Interviewer: The target is a PhnB-like domain-containing protein, and the site is mostly loops, with a little helix. The binder is an antibody Fv.

Target sequence: MVLQAFINFNGNCREAVEFYAKTFGVEKQPMMTFGEMPDPDFPMTEDVKKRILYTALNIDGHNLMFSDTMPGMPFVAGNNMSLTYSTKDKKKIEKLFNALKKDGKVAMELQETFWSGFYGMVTDKFGIQWQLSLDDGKM

Starting binder: VH: QVQLVQSGAEVKKPGASVKVSCKAFGYTFTFYIIHWVRQAPGQGLEWVGWIDPKNGGTNYAQKFQGRVTMTRDTSISTAYMELSRLRSDDTAVYYCARYHYVVMVLNIWGQGTMVTVSS VL: DIQMTQSPSSVSASVGDRVTIACRASESIEAYLNWYQQRPGKAPQLLIYAASNLLSGVPSRFSGSGSGTDFTLTINSLQPEDFATYYCQQINYDSATFGGGTKLEIK

A model of the two together, with the target as the first chain:
């Protein structure tokens, strides 16, 4: 039962996780921070100590996992991955799409396609790409 | 103070075994993987393997598969490396080092343990 | 299996010189490369992590650069304490690989 997505951020993980918890209507889980793993060779400012080492959200029975990178470590946001959320609840698709597009970039407004009667594509304000698809049996 | 302290020098004959210890101080032992690295006289650094103290999981370099065993005792914050069927080319200084997985470095090293294999 | 090739194997230089040491990975390791200094009789000490980040307390005359497969350690204005052996290293979840080392000797 074991393939799960893990999303990295470069310092704004807490803000992103709070946004997704609110958007999907799920409870936040405990957040483990960098400040819980001190190292004498890597002294941390208070801001770095608050960065998220690990947390997760359970969305419709599936875990989505999250962390921040440490300052100075490589971080490159890409465009070749996206998350797909599908449901039979058209109103939920519209609500989620409108929340995710706020301060984001819409690639495709919610519309009918040959594979779904209500489908859209958006990159949210944290740079995460989403596909929202009504599960209406067309595919 | 965060440090790793290793056991003392060993002199062994070919065919024997040696067990080197690495005691951790000043941090939560189970939070960090311990790597073992050796260095033959006048030679470069050679990776032997690692142990995860949390669950006892290990990974060994292919060269050492079947001859090396890494263990730990979490009650005394100590990692061990045992090398069996010793040969003269196992003569080296053996180091333990703590892995920092967030920045992907080995930054805390033990002082090294000289193991000499001679007939 | 990632191989790390380090060159040169030794360098003769004088105090005040600029020295450049190269390290090449057999496949891309992005920027996940570390540099270590080892003085005779001592354990290796981390100098640089993630290709270019100086560890706290390392003098600014040391710098690292590169990504992908080709990496460089540069020491500007050598000091007497810099005569040591230098190793590059790749490390990931699974294993670690060191370069063969570069011995920096006084001329």
């Amino acid at each position: 039962m074991v393939l799960q997505a893990f999303i990295n951020f470069n310092g704004n993980c807490r803000e992103a996780v709070e946004f997704y918890a609110k958007t999907f209507g799920v409870e936040k889980q405990p957040m483990m921070t960098f400040g819980e793993m001190p190292d004498p060779d890597f002294p941390m400012t208070e801001d770095v100590k608050k960065r998220i080492l690990y947390t997760a959200l359970n969305i419709d029975g599936h875990n989505l996992m999250f962390s921040d990178t440490m300052p100075g470590m490589p971080f490159v946001a890409g465009n070749n991955m996206s998350l797909t959320y599908s449901t039979k609840d058209k109103k939920k698709i519209e609500k989620l799409f409108n929340a995710l597009k706020k301060d984001g970039k819409v690639a495709m407004e919610l519309q009918e396609t040959f594979w779904s009667g209500f489908y859209g594509m958006v990159t949210d304000k944290f740079g995460i790409q989403w596909q929202l698809s009504l599960d209406d049996g067309k595919m | 103070q965060v440090q790793l302290v290793q056991s003392g020098a060993e002199v062994k004959k070919p065919g024997a075994s040696v067990k080197v210890s690495c005691k951790a101080f000043g941090y939560t032992f189970t939070f960090y993987i311990i790597h073992w690295v050796r260095q033959a006289p006048g030679q470069g650094l050679e990776w032997v393997g690692w142990i995860d103290p949390k669950n006892g999981g290990t990974n060994y370099a292919q060269k050492f598969q079947g001859r090396v065993t890494m263990t730990r005792d979490t009650s005394i914050s100590t990692a061990y490396m045992e090398l069996s069927r010793l040969r003269s080319d196992d003569t080296a200084v053996y180091y333990c080092a703590r892995y920092h997985y967030v920045v992907m470095v080995l930054n805390i090293w033990g002082q090294g343990t000289m193991v000499t294999v001679s007939s | 299996d990632i191989q790390m090739t380090q060159s040169p194997s030794s360098v003769s230089a004088s105090v005040g010189d600029r020295v450049t040491i190269a390290c090449r990975a057999s496949e891309s390791i992005e920027a996940y490369l570390n540099w270590y200094q080892q003085r005779p009789g001592k354990a290796p000490q981390l100098l640089i992590y993630a290709a270019s980040n100086l560890l706290s307390g390392v003098p600014s005359r040391f710098s690292g650069s590169g990504s992908g497969t080709d990496f460089t350690l540069t020491i500007n204005s050598l000091q007497p304490e810099d005569f040591a052996t230098y190793y590059c290293q790749q490390i990931n979840y699974d294993s670690a690989t060191f370069g063969g080392g570069t011995k920096l000797e006084i001329k």

Designer: All structures and binding effects here are computed predictions, not measurements. Binder residues carry HC or LC, for heavy or light chain, and are numbered sequentially along each chain. Each round is compared with the parent, the best design so far.

Interviewer: We begin with HC tyrosine 101 to methionine, in CDR-H3. The starting design has no reliable pose to read contacts from. How does the edit alter recognition?

Designer: Predicted recognition improves, and this becomes the parent. The methionine makes no consistent target contact, so contacts don't explain the gain.

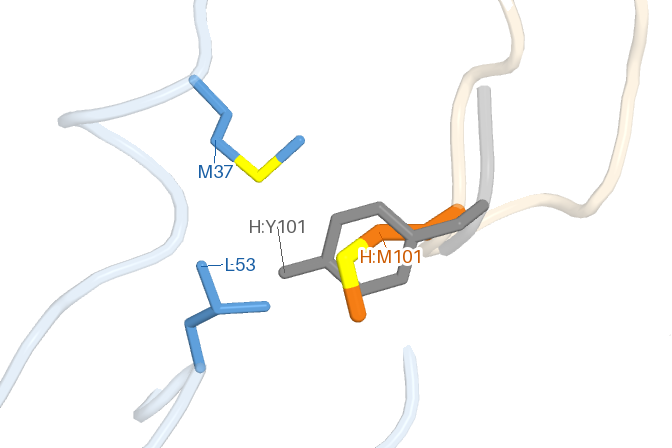
HC tyrosine 101 to methionine, with the old side chain gray, the new one orange, and target Met37 and Leu53 blue. Only one of the repeated predictions is pictured each time, with dashes for its possible hydrogen bonds; some don't hold up in repeat predictions, and the text doesn't count them.

Interviewer: HC Val103 rests against target Phe42, Met70 and Met73, while HC Ile108 grazes Pro40 and Asp41. Can I order valine 103 to leucine with isoleucine 108 to valine without losing binding?

Designer: No, predicted binding drops, and the parent stays. The pose becomes uncertain. Leucine may fit that hydrophobic patch poorly, but neither edit is isolated.

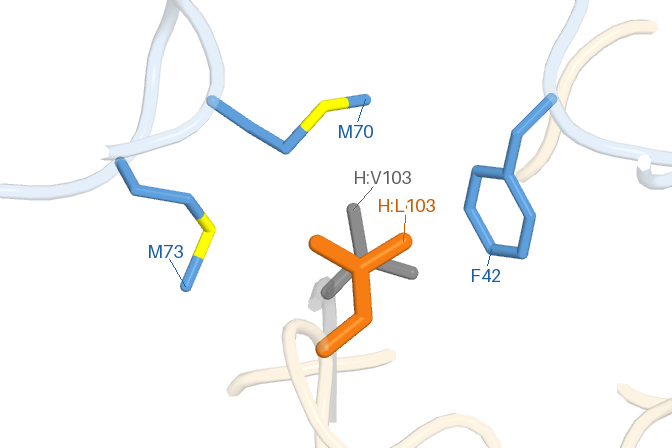
HC valine 103 to leucine, with target Phe42, Met70 and Met73.

Interviewer: In CDR-L2, LC Leu55 lies against target Asp41 and Phe42. What's the outcome of leucine 55 to aspartate?

Designer: A large predicted reduction, with no dependable pose. The new carboxylate probably repels target Asp41.

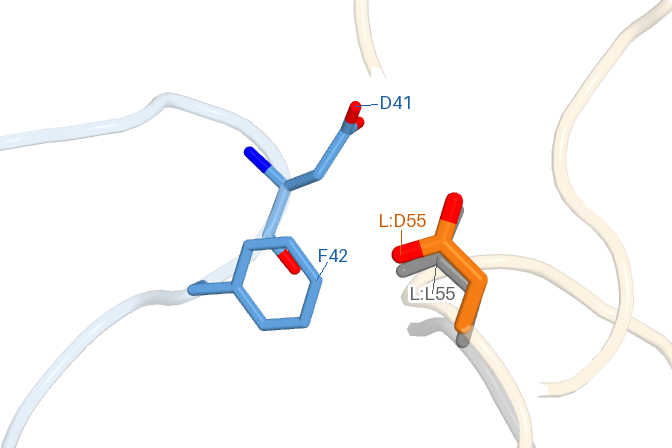
LC leucine 55 to aspartate, overlaid on the parent's pose beside target Asp41 and Phe42.

Interviewer: True or false: HC isoleucine 108 to phenylalanine, where the parent just brushes target Pro40 and Asp41, weakens binding.

Designer: False; predicted binding is roughly equal, so the parent stands. The ring sits more fully against both residues, apparently to little benefit.

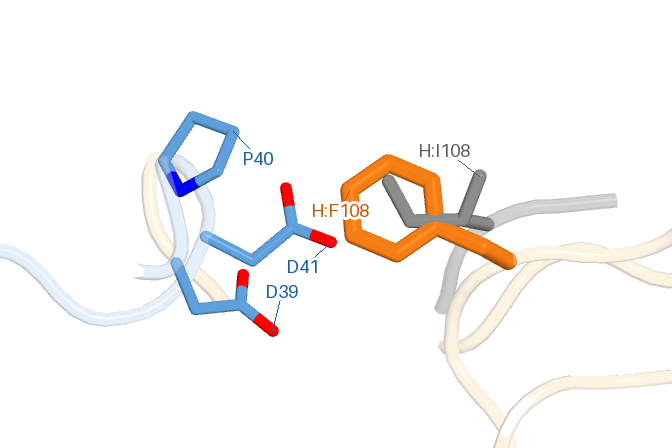
HC isoleucine 108 to phenylalanine, with target Asp39, Pro40 and Asp41.

Interviewer: In CDR-L1, LC Tyr32 contacts target Met73 and Pro74. Is tyrosine 32 to glutamate affinity-enhancing, reducing or neutral?

Designer: Affinity-reducing in the prediction, and the binder can't be placed reliably. A charged group is probably a poor substitute for a ring against those nonpolar residues.

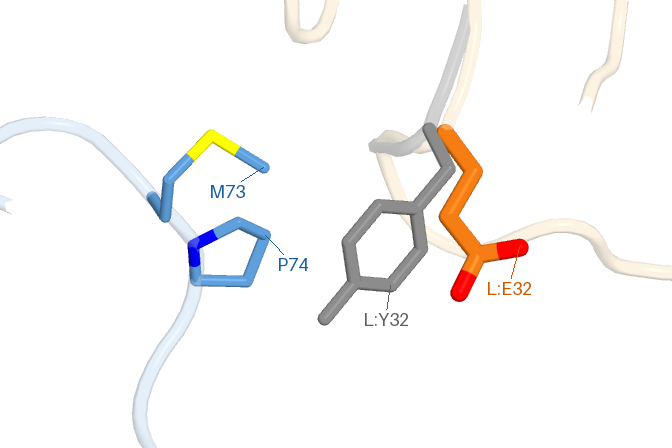
LC tyrosine 32 to glutamate, overlaid on the parent's pose beside target Met73 and Pro74.

Interviewer: Back to the leucine touching target Asp41 and Phe42. Is binding worse or better with LC leucine 55 to lysine?

Designer: Better, as modelled, and this is the new parent. Lysine forms a salt bridge with target Asp41. LC Ser56 also gains packing and a backbone-to-backbone hydrogen bond with that aspartate, and framework LC Leu46 meets target Phe42. Charge pairing plausibly settles this loop against the light chain.

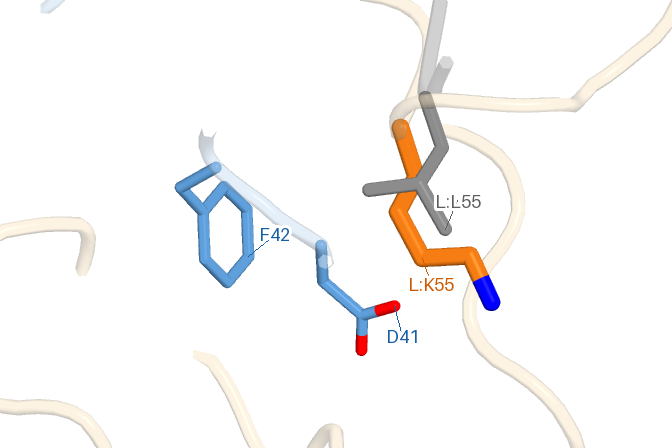
LC leucine 55 to lysine, with target Asp41 and Phe42.

Interviewer: HC Leu106, in CDR-H3, has no stable target contact. How does leucine 106 to phenylalanine alter recognition?

Designer: Predicted recognition is essentially unchanged, so leucine stays. The ring finds no lasting contact either, which may be why.

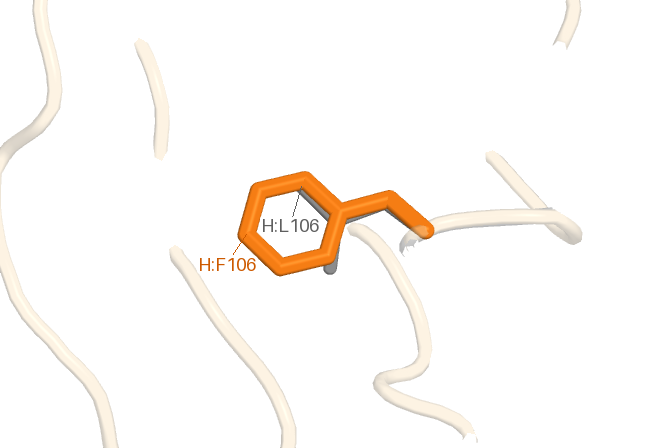
HC leucine 106 to phenylalanine, with no target residue near enough to show.

Interviewer: LC Ala50, in CDR-L2, touches target Met73. Can I safely order alanine 50 to methionine?

Designer: No, binding is expected to drop. Methionine keeps that contact and HC Met101 reaches target Met37, but HC Val103 loses target Met70 and Met73, and HC Met104 also loses Met73. The added bulk may push CDR-H3 aside.

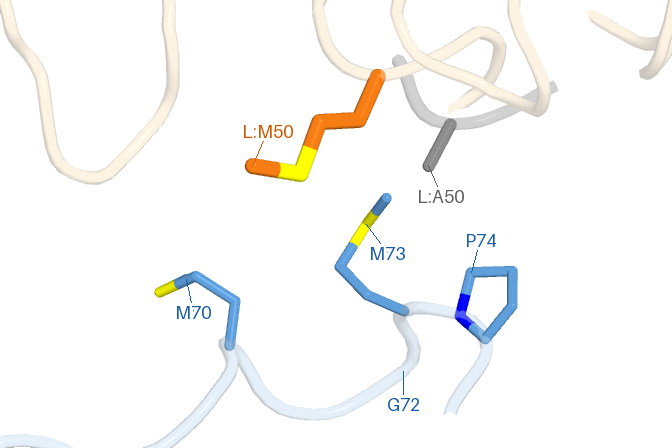
LC alanine 50 to methionine, with target Met70, Gly72, Met73 and Pro74.

Interviewer: What's the outcome of LC tyrosine 32 to glutamate with LC lysine 55 to tyrosine? The old ring meets target Met73 and Pro74, and the lysine pairs with Asp41.

Designer: A large reduction in predicted binding, leaving no trustworthy pose. The glutamate is unfavorable alone in an earlier parent, and removing the salt bridge probably adds to the cost.

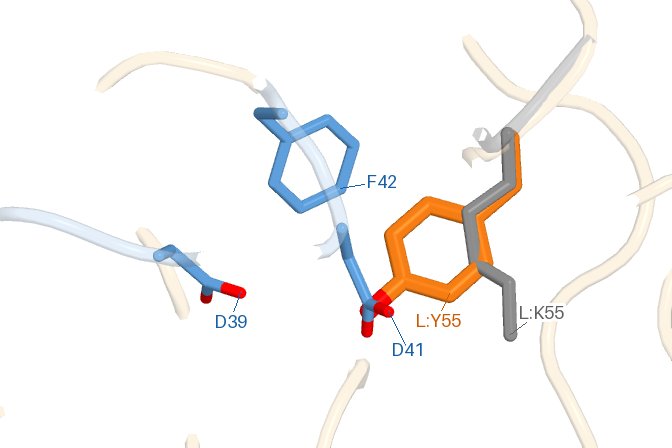
LC lysine 55 to tyrosine, overlaid on the parent's pose beside target Asp39, Asp41 and Phe42.

Interviewer: In CDR-H3, HC Val102 nestles against target Phe34 and Met70. How would you categorise valine 102 to aspartate?

Designer: Strongly affinity-reducing, by prediction, with the pose unresolved. Burying a charge against hydrophobic side chains likely costs too much lost hydration.

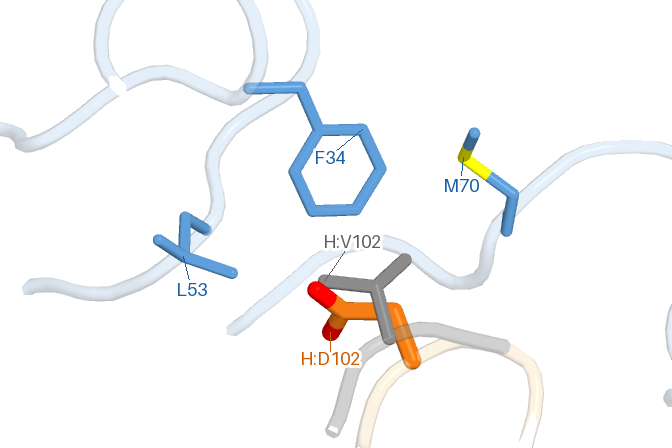
HC valine 102 to aspartate, with target Phe34, Leu53 and Met70.

Interviewer: HC Asn107, in the same loop, hydrogen-bonds to target Asp39 and Asp41 and touches Phe42. True or false: asparagine 107 to arginine binds less tightly than the parent.

Designer: True, far less tightly in the prediction, and no clear pose emerges. Despite its complementary charge, arginine may be too long for the geometry that asparagine satisfies.

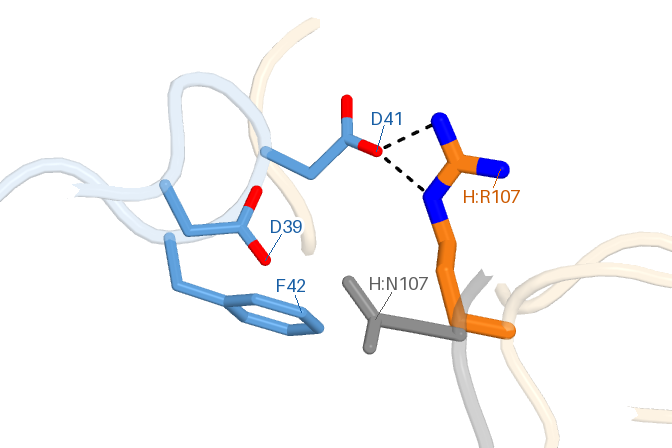
HC asparagine 107 to arginine, with target Asp39, Asp41 and Phe42.

Interviewer: HC Met104 leans on target Met73. Which category fits methionine 104 to aspartate?

Designer: Affinity-neutral, as computed, so the parent is kept. Aspartate only skims target Met73, suggesting that this contact contributes little.

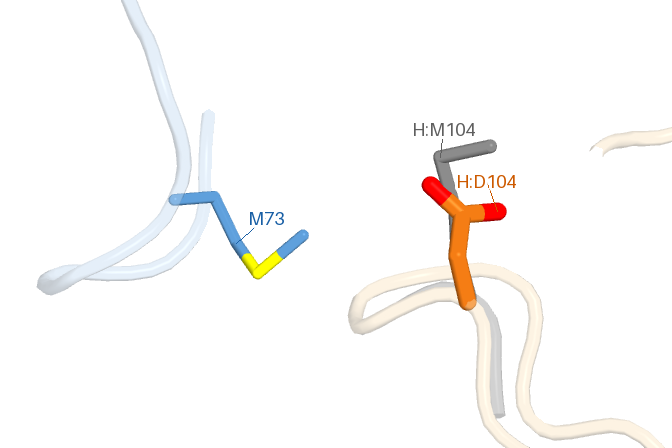
HC methionine 104 to aspartate, with target Met73.

Interviewer: Is binding worse or better with HC valine 102 to tryptophan, at the contact with target Phe34 and Met70?

Designer: Neither; predicted binding is about the same, and valine stays. Tryptophan keeps target Phe34 and trades Met70 for Met37 and Leu53. HC Phe31 gains target Met37, but LC Leu46 and LC Ser56 lose their packing against target Phe42 and Asp41, respectively. Gains and losses may cancel.

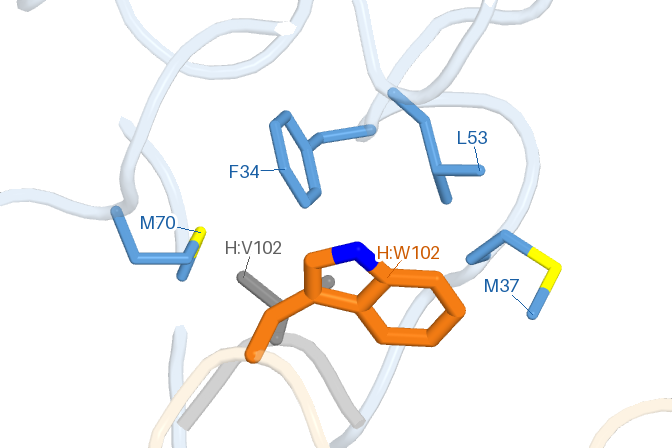
HC valine 102 to tryptophan, with target Phe34, Met37, Leu53 and Met70.

Interviewer: HC Phe31, in CDR-H1, touches target Met32, and HC Val102 still meets Phe34 and Met70. How does phenylalanine 31 to methionine with valine 102 to leucine alter recognition?

Designer: Predicted recognition improves greatly, and both edits enter the parent. Each keeps the old contacts and adds target Met37, which HC Met101 now touches too. The leucine also reaches target Leu53. The hydrophobic patch seems more fully covered, though neither edit can be credited alone.

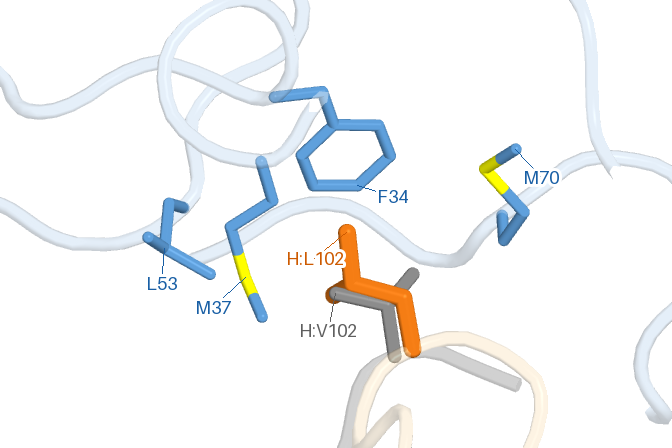
HC valine 102 to leucine, with target Phe34, Met37, Leu53 and Met70.

Interviewer: Can I order HC asparagine 107 to tyrosine with LC lysine 55 to arginine without losing binding? The asparagine bonds to target Asp39 and Asp41, and the lysine pairs with Asp41.

Designer: No, predicted binding falls sharply. Tyrosine contacts target Asp39, Asp41 and Phe42 but hydrogen-bonds only to Asp39, and arginine makes no salt bridge. HC His100 gains a hydrogen bond to target Asp39, while HC Tyr32, Met101 and Leu102 all lose target Met37. A poorer hold on target Asp41 may shift the interface, with either edit or both responsible.

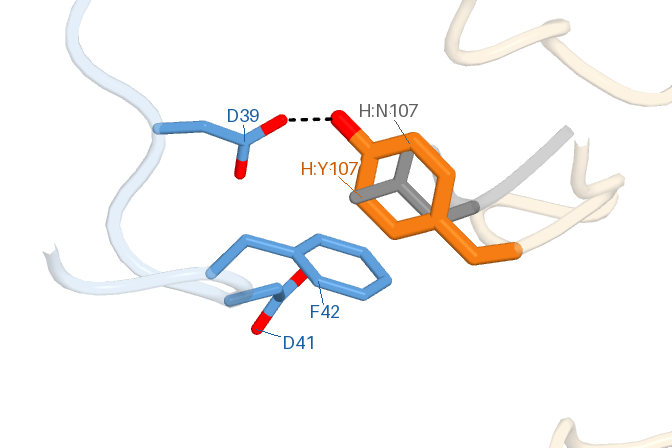
HC asparagine 107 to tyrosine, with target Asp39, Asp41 and Phe42.

Interviewer: HC His100, in CDR-H3, sits against target Asp39 and Phe42. What's the outcome of histidine 100 to threonine?

Designer: A large predicted reduction. Threonine hydrogen-bonds to target Asp39 but gives up Phe42, and HC Leu102 loses target Met37 and Leu53. The histidine ring may brace the loop in a way the new bond cannot.

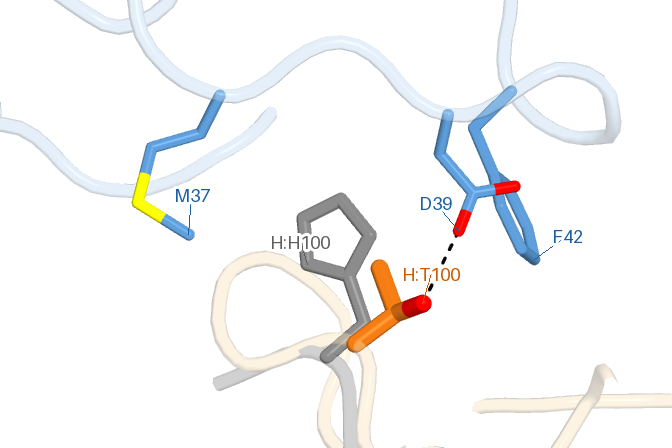
HC histidine 100 to threonine, with target Met37, Asp39 and Phe42.

Interviewer: Which design ranks best overall?

Designer: The one carrying HC Met31, HC Met101, HC Leu102 and LC Lys55. It is predicted to bind far better than the start, with moderate confidence in its interface.

Its sequence: VH: QVQLVQSGAEVKKPGASVKVSCKAFGYTFTMYIIHWVRQAPGQGLEWVGWIDPKNGGTNYAQKFQGRVTMTRDTSISTAYMELSRLRSDDTAVYYCARYHMLVMVLNIWGQGTMVTVSS VL: DIQMTQSPSSVSASVGDRVTIACRASESIEAYLNWYQQRPGKAPQLLIYAASNLKSGVPSRFSGSGSGTDFTLTINSLQPEDFATYYCQQINYDSATFGGGTKLEIK

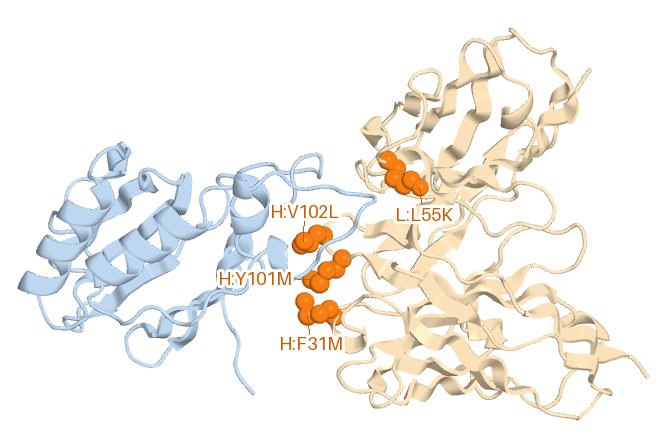
The whole complex, with the target pale blue, the binder pale orange, and side chains that differ from the start as orange spheres.

Interviewer: What does this target want from a binder?

Designer: The predictions favor well-fitted nonpolar side chains over its hydrophobic surface. HC Met31, Met101 and Leu102 gather around target Met37, with the leucine also covering target Phe34, Leu53 and Met70. HC Val103, an aromatic LC Tyr32 and a small LC Ala50 surround target Met73.

At the acidic loop, they favor precise polar partners: LC Lys55 for target Asp41, HC Arg98 in a salt bridge with target Asp39, and a compact HC Asn107 bonding to both, with the HC His100 ring against target Phe42.

They disfavor acids at HC 102, LC 32 and LC 55, extra bulk at LC 50 and HC 107, and threonine at HC 100. HC 104, 106 and 108 each tolerate the single edit tried there, without predicted gain.